The target is a GIY-YIG domain-containing protein from Bacteria candidate phyla.

Target sequence: MHYVYLLLSSKKKWIYIGCTDDLKRRFLDHQKGKILSTKAYKPLCLTYYEAYLNKTDARTREIELKK

Starting nanobody, numbered sequentially along the chain: EVQLVESGGGLVQAGDSLRLSCTASGRTGGAIAMAWFRQAPGKEREFVSVINPKDGDPDYADSVRGRFSISADSAKNTVYLQMNSLKPEDTAVYYCAVEDEYYDGDYDYDSDEEHWGQGTQVTVSS

Folding the sequences together gives this model.
Amino acid sequence: MHYVYLLLSSKKKWIYIGCTDDLKRRFLDHQKGKILSTKAYKPLCLTYYEAYLNKTDARTREIELKK
Amino acid sequence: EVQLVESGGGLVQAGDSLRLSCTASGRTGGAIAMAWFRQAPGKEREFVSVINPKDGDPDYADSVRGRFSISADSAKNTVYLQMNSLKPEDTAVYYCAVEDEYYDGDYDYDSDEEHWGQGTQVTVSS
């Protein structure tokens, strides 16, 4: 299963859009400050995600949301 | 093949200042974070500072907050670390890191690629 997800910063009006095959692990990595791009915007909230069977569909959706 | 080149390290006395710089070359796409880490002999690498070049929103380790300042020049693909009021405890190899948005075909699309420099030595004598 492949996930496209949206994180919202509690600190300021800012969003992050990502794609992963392990949403629980990836979100924990964000929360632990392991992801440089989101580190300065913690605390983060996982507010939305979509699940796709096909990896390419998930990546296409991720690109679409980042526009 | 992103290459990171750090410079500005050296030997200074306690209380002195140094300015480190790191320039990214090669693939110059969308760096989404630029950071400094350091590693003292016999210790694990530790976080020093990070900046998002787009938003200019920095963060610092508590041990350097108020003494160090990070900034970025996106036009030059360069990140700077201004180190003031240096202490012997700041002695370490300082590493630049860049997180880049990268789509790697069908293999690993959840990796934001981290690229690391070779490091620059900062030595602070008492």
């Amino acid at each position: 299963m492949h996930y496209v997800y949206l994180l919202l910063s509690s600190k300021k009006k800012w969003i992050y859009i990502g794609c992963t095959d392990d949403l629980k692990r990836r979100f924990l990595d964000h929360q632990k400050g392991k992801i440089l791009s989101t580190k300065a915007y913690k605390p983060l909230c996982l507010t939305y995600y979509e699940a796709y069977l096909n990896k390419t569909d998930a990546r296409t959706r991720e690109i679409e949301l980042k526009k | 093949e992103v290459q990171l080149v750090e410079s500005g390290g050296g030997l200074v006395q306690a209380g002195d200042s140094l300015r480190l710089s790191c320039t990214a070359s090669g693939r110059t796409g969308g760096a989404i974070a630029m950071a400094w880490f350091r590693q003292a002999p016999g210790k694990e690498r530790e976080f020093v500072s990070v900046i998002n070049p787009k938003d200019g929103d920095p963060d610092y380790a508590d041990s350097v907050r108020g003494r160090f300042s990070i900034s970025a020049d996106s036009a030059k693909n360069t990140v700077y670390l201004q180190m003031n009021s240096l202490k012997p405890e700041d002695t370490a190899v300082y590493y630049c890191a860049v997180e880049d948005e990268y789509y790697d075909g069908d293999y690993d699309y959840d990796s934001d690629e981290e690229h690391w420099g070779q490091g620059t030595q900062v030595t602070v004598s008492s």

Every structure and outcome here is a computed prediction, untested by experiment.

## Trial 1: Position 52

The starting binder is the first reference, and it has no reliable pose from which to read contacts. What does N52K, a long positive side chain in CDR2, do for it?

Prediction: It ranks worse. The pose remains uncertain, so contacts offer no explanation.

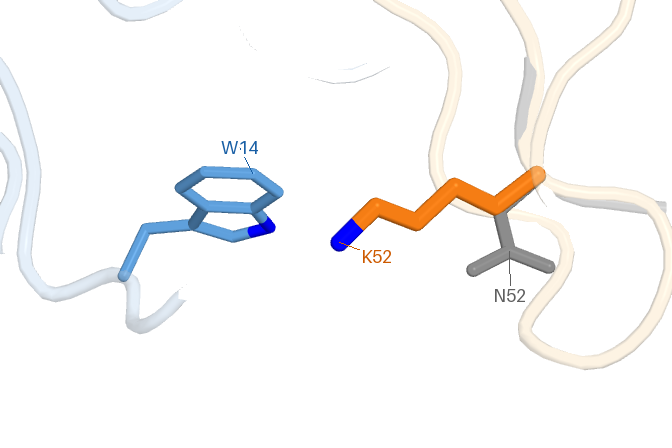
N52K near target W14, with the old side chain in gray, the new one in orange and target residues in blue. Dashes in these pictures mark polar contacts in a single prediction; the text follows the consensus of the predictions, so the two can differ.

## Trial 2: Charge in CDR3

G105P/D110Q/D112G/E114D changes CDR3 residues with no known partners, reducing negative charge and moving a flexible glycine along the loop. Does that help?

Prediction: Predicted affinity falls. No dependable pose emerges, and no single mutation can be blamed.

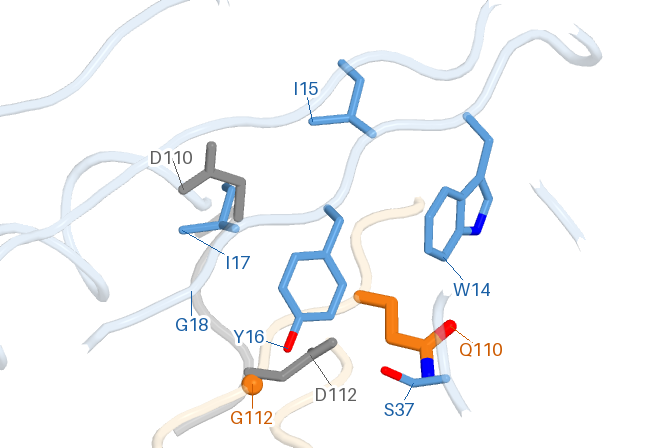
D110Q and D112G beside target W14, Y16, G18 and S37.

## Trial 3: Moving a tyrosine

A35Y/Y103E/G105Q adds a ring to CDR1 and trades one in CDR3 for an acid, while glutamine replaces a glycine. With these residues still unplaced on the target, what should we expect?

Prediction: The set is predicted to be harmful, and the binder's position stays unresolved.

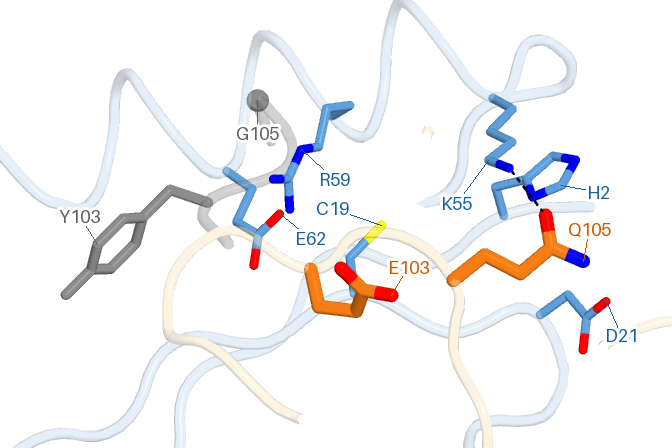
Y103E and G105Q near target H2, K55, R59 and E62.

## Trial 4: Position 106

D106Q replaces a CDR3 acid, whose contacts are unknown, with a neutral amide. Does this charge matter?

Prediction: Predicted binding is essentially unchanged. Removing the charge does not settle the pose, and the mutation is not kept.

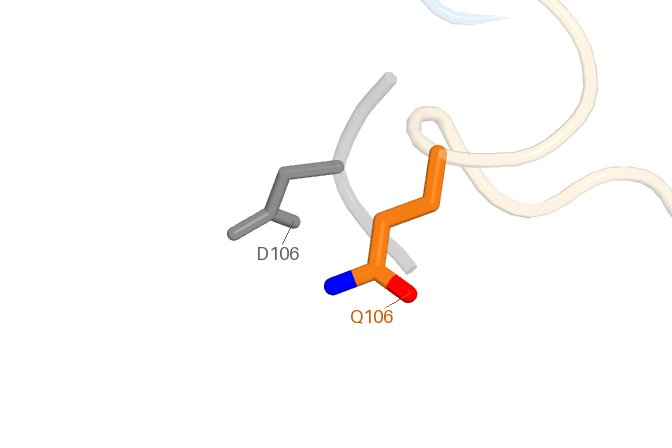
D106Q, with no target residue close enough to draw.

## Trial 5: Aspartates in two loops

D55V/G105P/D108E/D110Y makes one CDR2 aspartate hydrophobic, then stiffens CDR3, lengthens an acid there and adds a ring. None of the old residues has an established contact. How does the combination fare?

Prediction: It ranks below the reference, again without a trustworthy structure to say why.

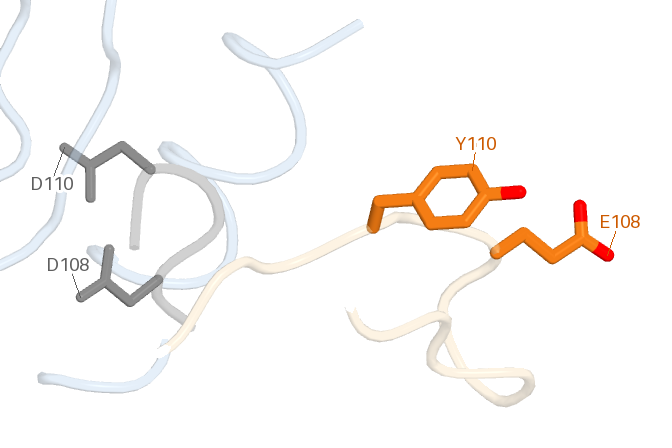
D110Y and D108E, with no target residue within drawing range.

## Trial 6: Positions 33 and 110

A33Q/D110Y pairs the same tyrosine with a larger, polar residue in CDR1, both at positions yet to be placed. Is the result different in this company?

Prediction: Predicted affinity is lower here too, and the pose is still in doubt. D110Y appears in both sets, but is never tested alone.

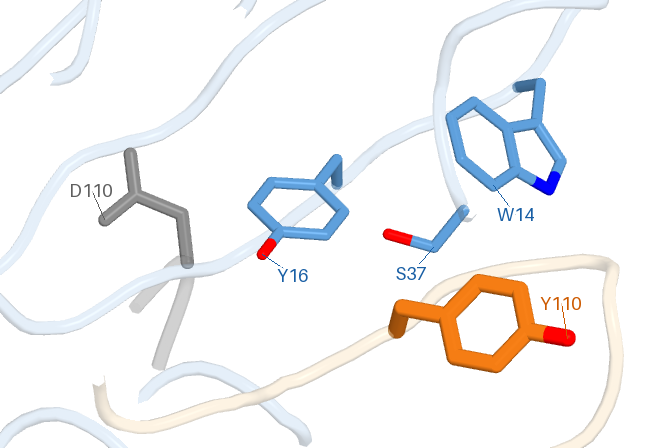
D110Y near target W14, Y16 and S37.

## Trial 7: Two CDR3 rings

Y103S/Y107D swaps two tyrosines with no assigned partners for small polar residues. Are the rings missed?

Prediction: The pair is predicted to be harmless and is not adopted. With neither design reliably docked, this says little about either ring in a defined interface.

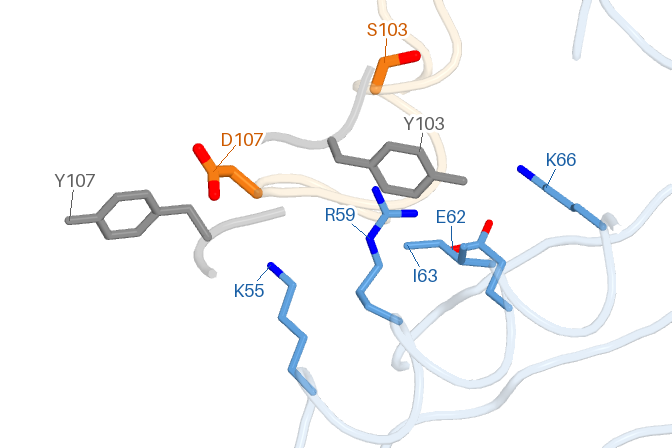
Y107D and Y103S near target K55, R59, E62 and K66.

## Trial 8: Positions 109 and 114

Y109Q/E114R turns a CDR3 ring into an amide and reverses a charge farther along. The old residues have no identifiable contacts. What happens?

Prediction: Predicted affinity rises, and this design becomes the reference. A defined pose appears: binder Q109 hydrogen-bonds to target D21 and lies against R25, while binder R114 hydrogen-bonds to the backbone of target K34 and rests on L36.

Long polar side chains plausibly anchor CDR3 at separate spots, with arginine well suited to a backbone carbonyl. The mutations share the credit.

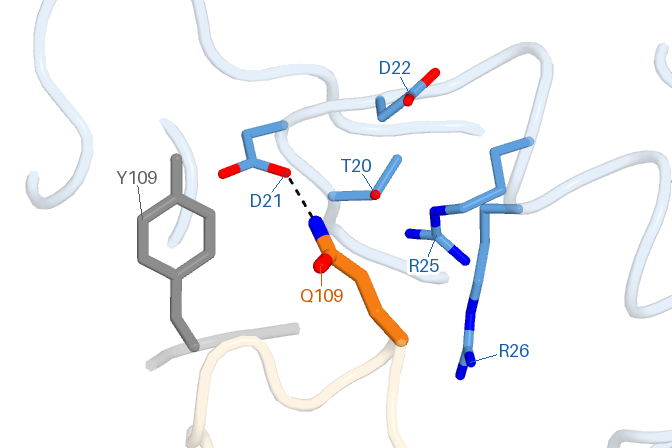
Y109Q among target T20, D21, R25 and R26.

## Trial 9: Revisiting position 52

In the reference, binder N52 sits against target Y41. N52Y offers a ring to that ring. Is it a better partner?

Prediction: Predicted binding is reduced, and the defined pose is lost. Lysine also ranked worse here, though in an undocked design, so the site may have room only for a compact side chain.

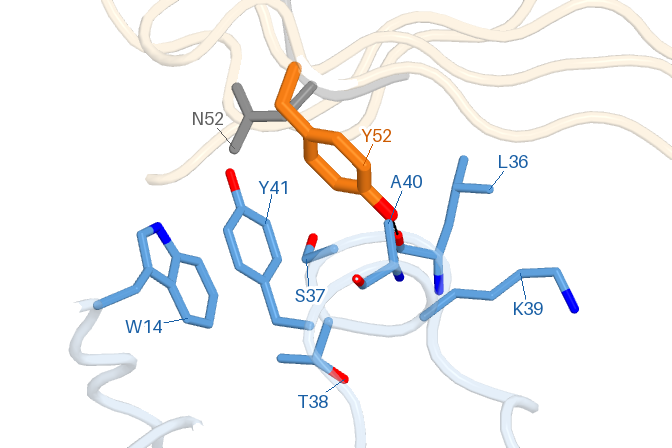
N52Y beside target L36, S37, A40 and Y41.

## Trial 10: Position 58

Binder P58 in CDR2 only grazes target A40. Can P58T matter at so marginal a contact?

Prediction: The design ranks better and takes over as the reference. T58 still just brushes A40. Elsewhere, binder Y107 gains packing against target H2, and binder D55 loses its packing against target Y41.

The local contact does not explain the gain. Replacing a rigid proline may let the binder settle differently.

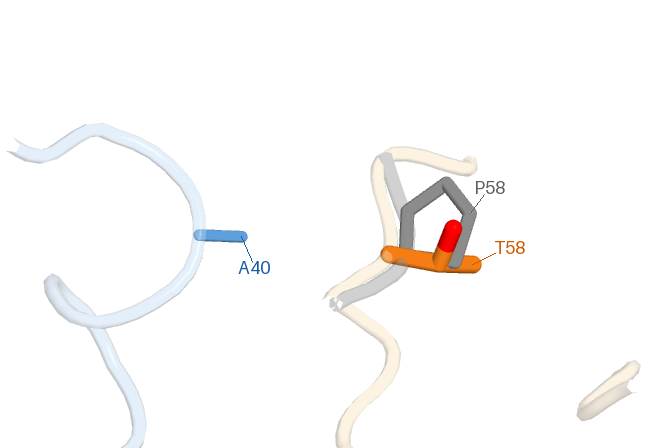
P58T next to target A40.

## Trial 11: Bulk and charge

N52L/D57W/E99R/G105Y spans CDR2 and CDR3. Binder N52 leans on target Y41, and binder D57 hydrogen-bonds to that tyrosine and forms a salt bridge with target K12. Binder E99 hydrogen-bonds to the backbone of target L36 and S37, while G105 has no lasting contact. Do larger side chains serve better?

Prediction: Predicted affinity falls sharply, and the pose dissolves. Arginine cannot accept backbone hydrogen bonds as glutamate does, and added bulk may crowd target Y41. Either could contribute, but neither is isolated.

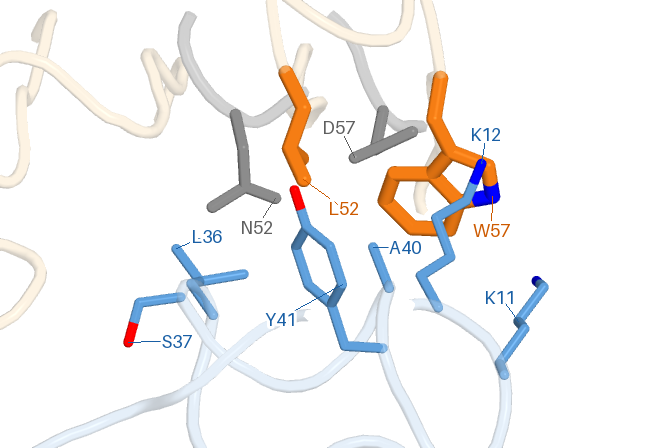
D57W and N52L near target K11, K12, S37 and Y41.

## Trial 12: Positions 29, 110 and 112

G29S/D110T/D112F changes a CDR1 glycine and two CDR3 aspartates, none in steady contact with the target. Is anything gained?

Prediction: The set is predicted to be harmful. The pose shifts, with binder F112 settling against target Y16, I35 and S37, T110 skimming target R26, and S29 remaining unengaged. The new contacts do not account for the decline.

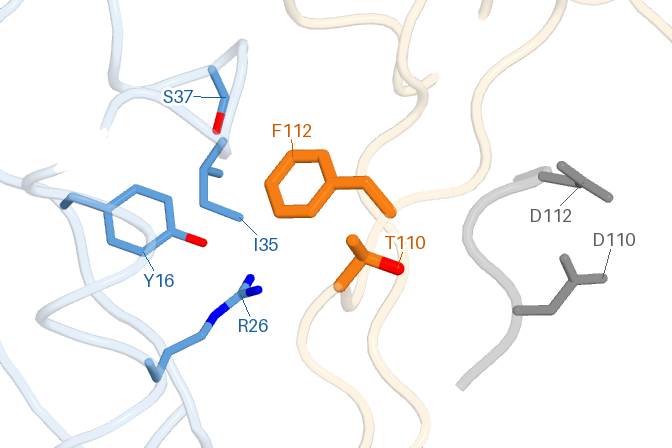
D110T and D112F with target Y16, R26, I35 and S37.

## Trial 13: The middle of CDR3

Y107S/D108G/D110T/D112F repeats those two CDR3 mutations without G29S and shrinks the residues just before them. Binder Y107 hydrogen-bonds to target H2 and covers C19, T20, D21, K55 and R59. Binder D108 grazes target R25, while D110 and D112 have no steady partners. What follows from giving up so well-connected a ring?

Prediction: Predicted affinity is far higher, making this the reference. The pose shifts, and binder S107 and G108 touch the target only lightly. Binder T110 now pairs backbone to backbone with target C19 and hydrogen-bonds to R26 and E62, while F112 nestles against target R26 and I35. Binder E101 gains a hydrogen bond to target Y16 and a salt bridge to K66, though binder F47 leaves target L36.

Small residues at 107 and 108 probably let CDR3 lie along the target strand containing C19. Trial 12 suggests that D110T/D112F depends on its context.

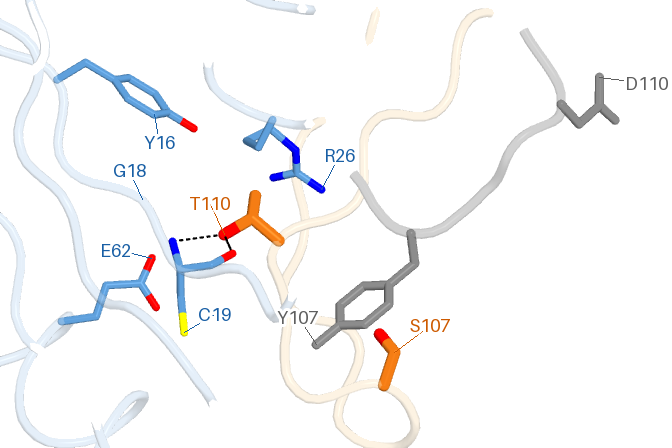
Y107S and D110T near target Y16, C19, R26 and E62.

## Trial 14: Positions 103 to 109

Y103K/D106E/G108Y/Q109P alters the same loop. Binder Y103 rests on target R59, the D106 backbone hydrogen-bonds to target K55, and G108 brushes target H2, C19 and K55. Binder Q109 hydrogen-bonds to target T20 and R26. How does the loop respond?

Prediction: It ranks far worse. Binder Y108 covers the patch Y107 once occupied, and P109 has a backbone hydrogen bond to target R26, but K103 and E106 make only glancing contact. Binder G105 loses its hydrogen bond to target K55, and T110 loses its pairing with target C19.

The ring or the proline may pull the loop off the strand, and lysine is a poor charge match for target R59. Broad side-chain contact apparently cannot replace the backbone pairing.

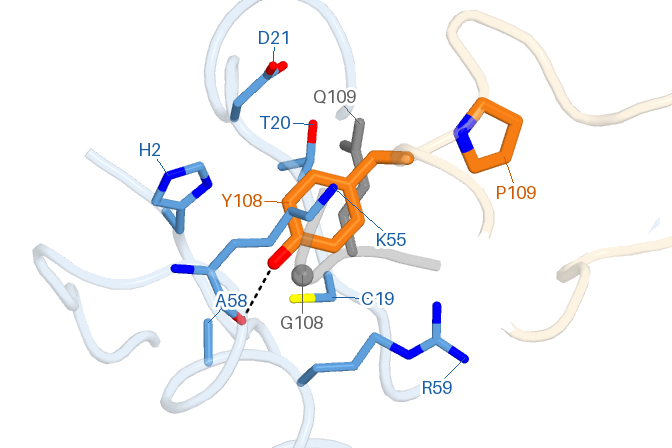
G108Y and Q109P near target H2, C19, T20, K55 and R59.

## Trial 15: Revisiting position 58

Binder T58 lightly touches target K11 and A40. Does the longer, greasier side chain of T58M make a difference?

Prediction: Predicted binding is about the same, so threonine stays. M58 hydrogen-bonds to target K11 through its backbone, which needs no particular side chain. This fits the idea that losing proline mattered more than gaining threonine.

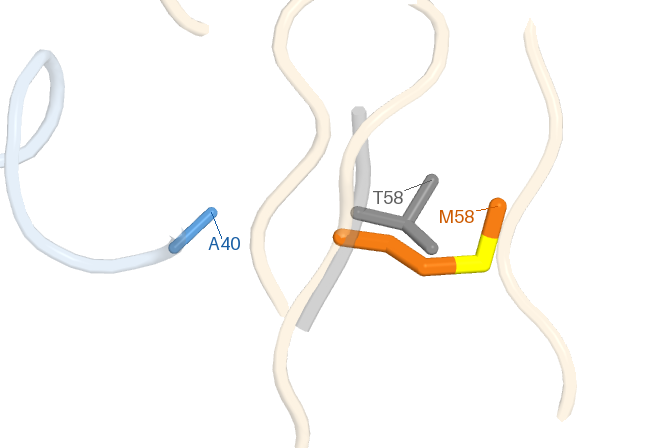
T58M beside target A40.

## Trial 16: CDR1 and CDR2

I32A/P53I/D55T changes two binder residues without steady contacts, along with D55, which hydrogen-bonds to target Y41. What comes of a smaller side chain, one less proline and one less charge?

Prediction: The set is predicted to be helpful and becomes the reference. Binder T55 keeps the bond to target Y41, A32 grazes target S37, and I53 stays clear. Binder A33 now meets target S37, and binder N52 switches its hydrogen bond from target Y41 to the S37 backbone. The salt bridge from binder E101 to target K66 disappears.

Both loops may fit more closely around S37, though no one mutation can be credited.

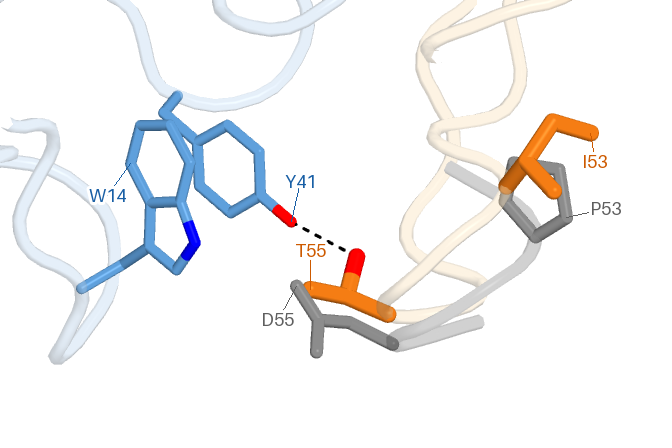
D55T and P53I near target W14 and Y41.

## Trial 17: Positions 57 and 111

D57A/S111I removes the binder acid that forms a salt bridge with target K12 and a hydrogen bond with Y41, and enlarges an unengaged CDR3 serine. Is there a cost?

Prediction: Predicted affinity holds about level, and the reference stands. Binder A57 and T55 lie against target Y41, while I111 finds no partner. The bridge to K12 is gone, as are binder D59's bridge to target K11 and binder Q109's hydrogen bond to target T20. These polar contacts may be worth little, or the new packing may compensate.

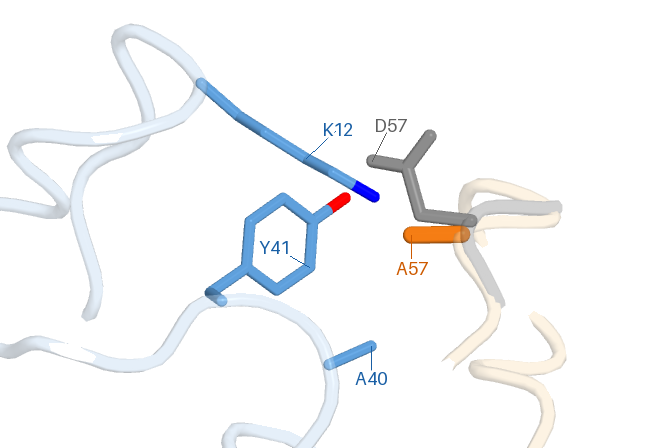
D57A near target K12, A40 and Y41.

## What the predictions favor

The best design comes from trial 16 and ranks far above the start, with a confidently modelled interface. It carries I32A/P53I/D55T/P58T/Y107S/D108G/Y109Q/D110T/D112F/E114R.

Final sequence: EVQLVESGGGLVQAGDSLRLSCTASGRTGGAAAMAWFRQAPGKEREFVSVINIKTGDTDYADSVRGRFSISADSAKNTVYLQMNSLKPEDTAVYYCAVEDEYYDGDSGQTSFERHWGQGTQVTVSS

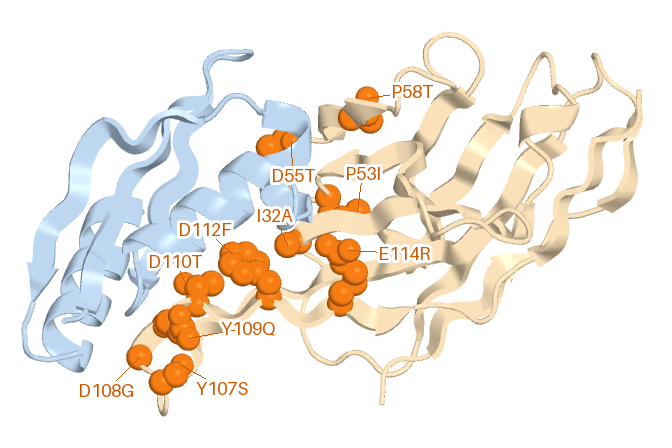
The final complex, with the target in pale blue, the binder in pale orange and side chains that differ from the start as orange spheres.

The predictions favor a CDR3 that lies close enough for binder T110 to pair with the backbone of target C19. Small residues at 107 and 108 accompany that fit, with Q109 hydrogen-bonding to target T20 and R26, and F112 against target R26 and I35. The same loop places Y103 on target R59, the backbone of 105 and 106 at target K55, and E101 at target Y16.

Target L36 is the hydrophobic center, surrounded by binder A33, A35, F37 and V50, while binder E99 and R114 hydrogen-bond to the target backbone at L36 and K34. Near target S37 and Y41, the predictions favor compact hydrogen-bonding residues at binder 52 and 55, and something other than proline at 58. The salt bridges to target K11 and K12 look less important.

Avoid a large side chain at binder 52. Be wary of a ring at 108 with proline at 109, and of bulk at 57 with a reversed charge at 99, although those were tried only within larger sets. Above all, the predictions favor preserving the backbone hydrogen bonds over adding side-chain contact.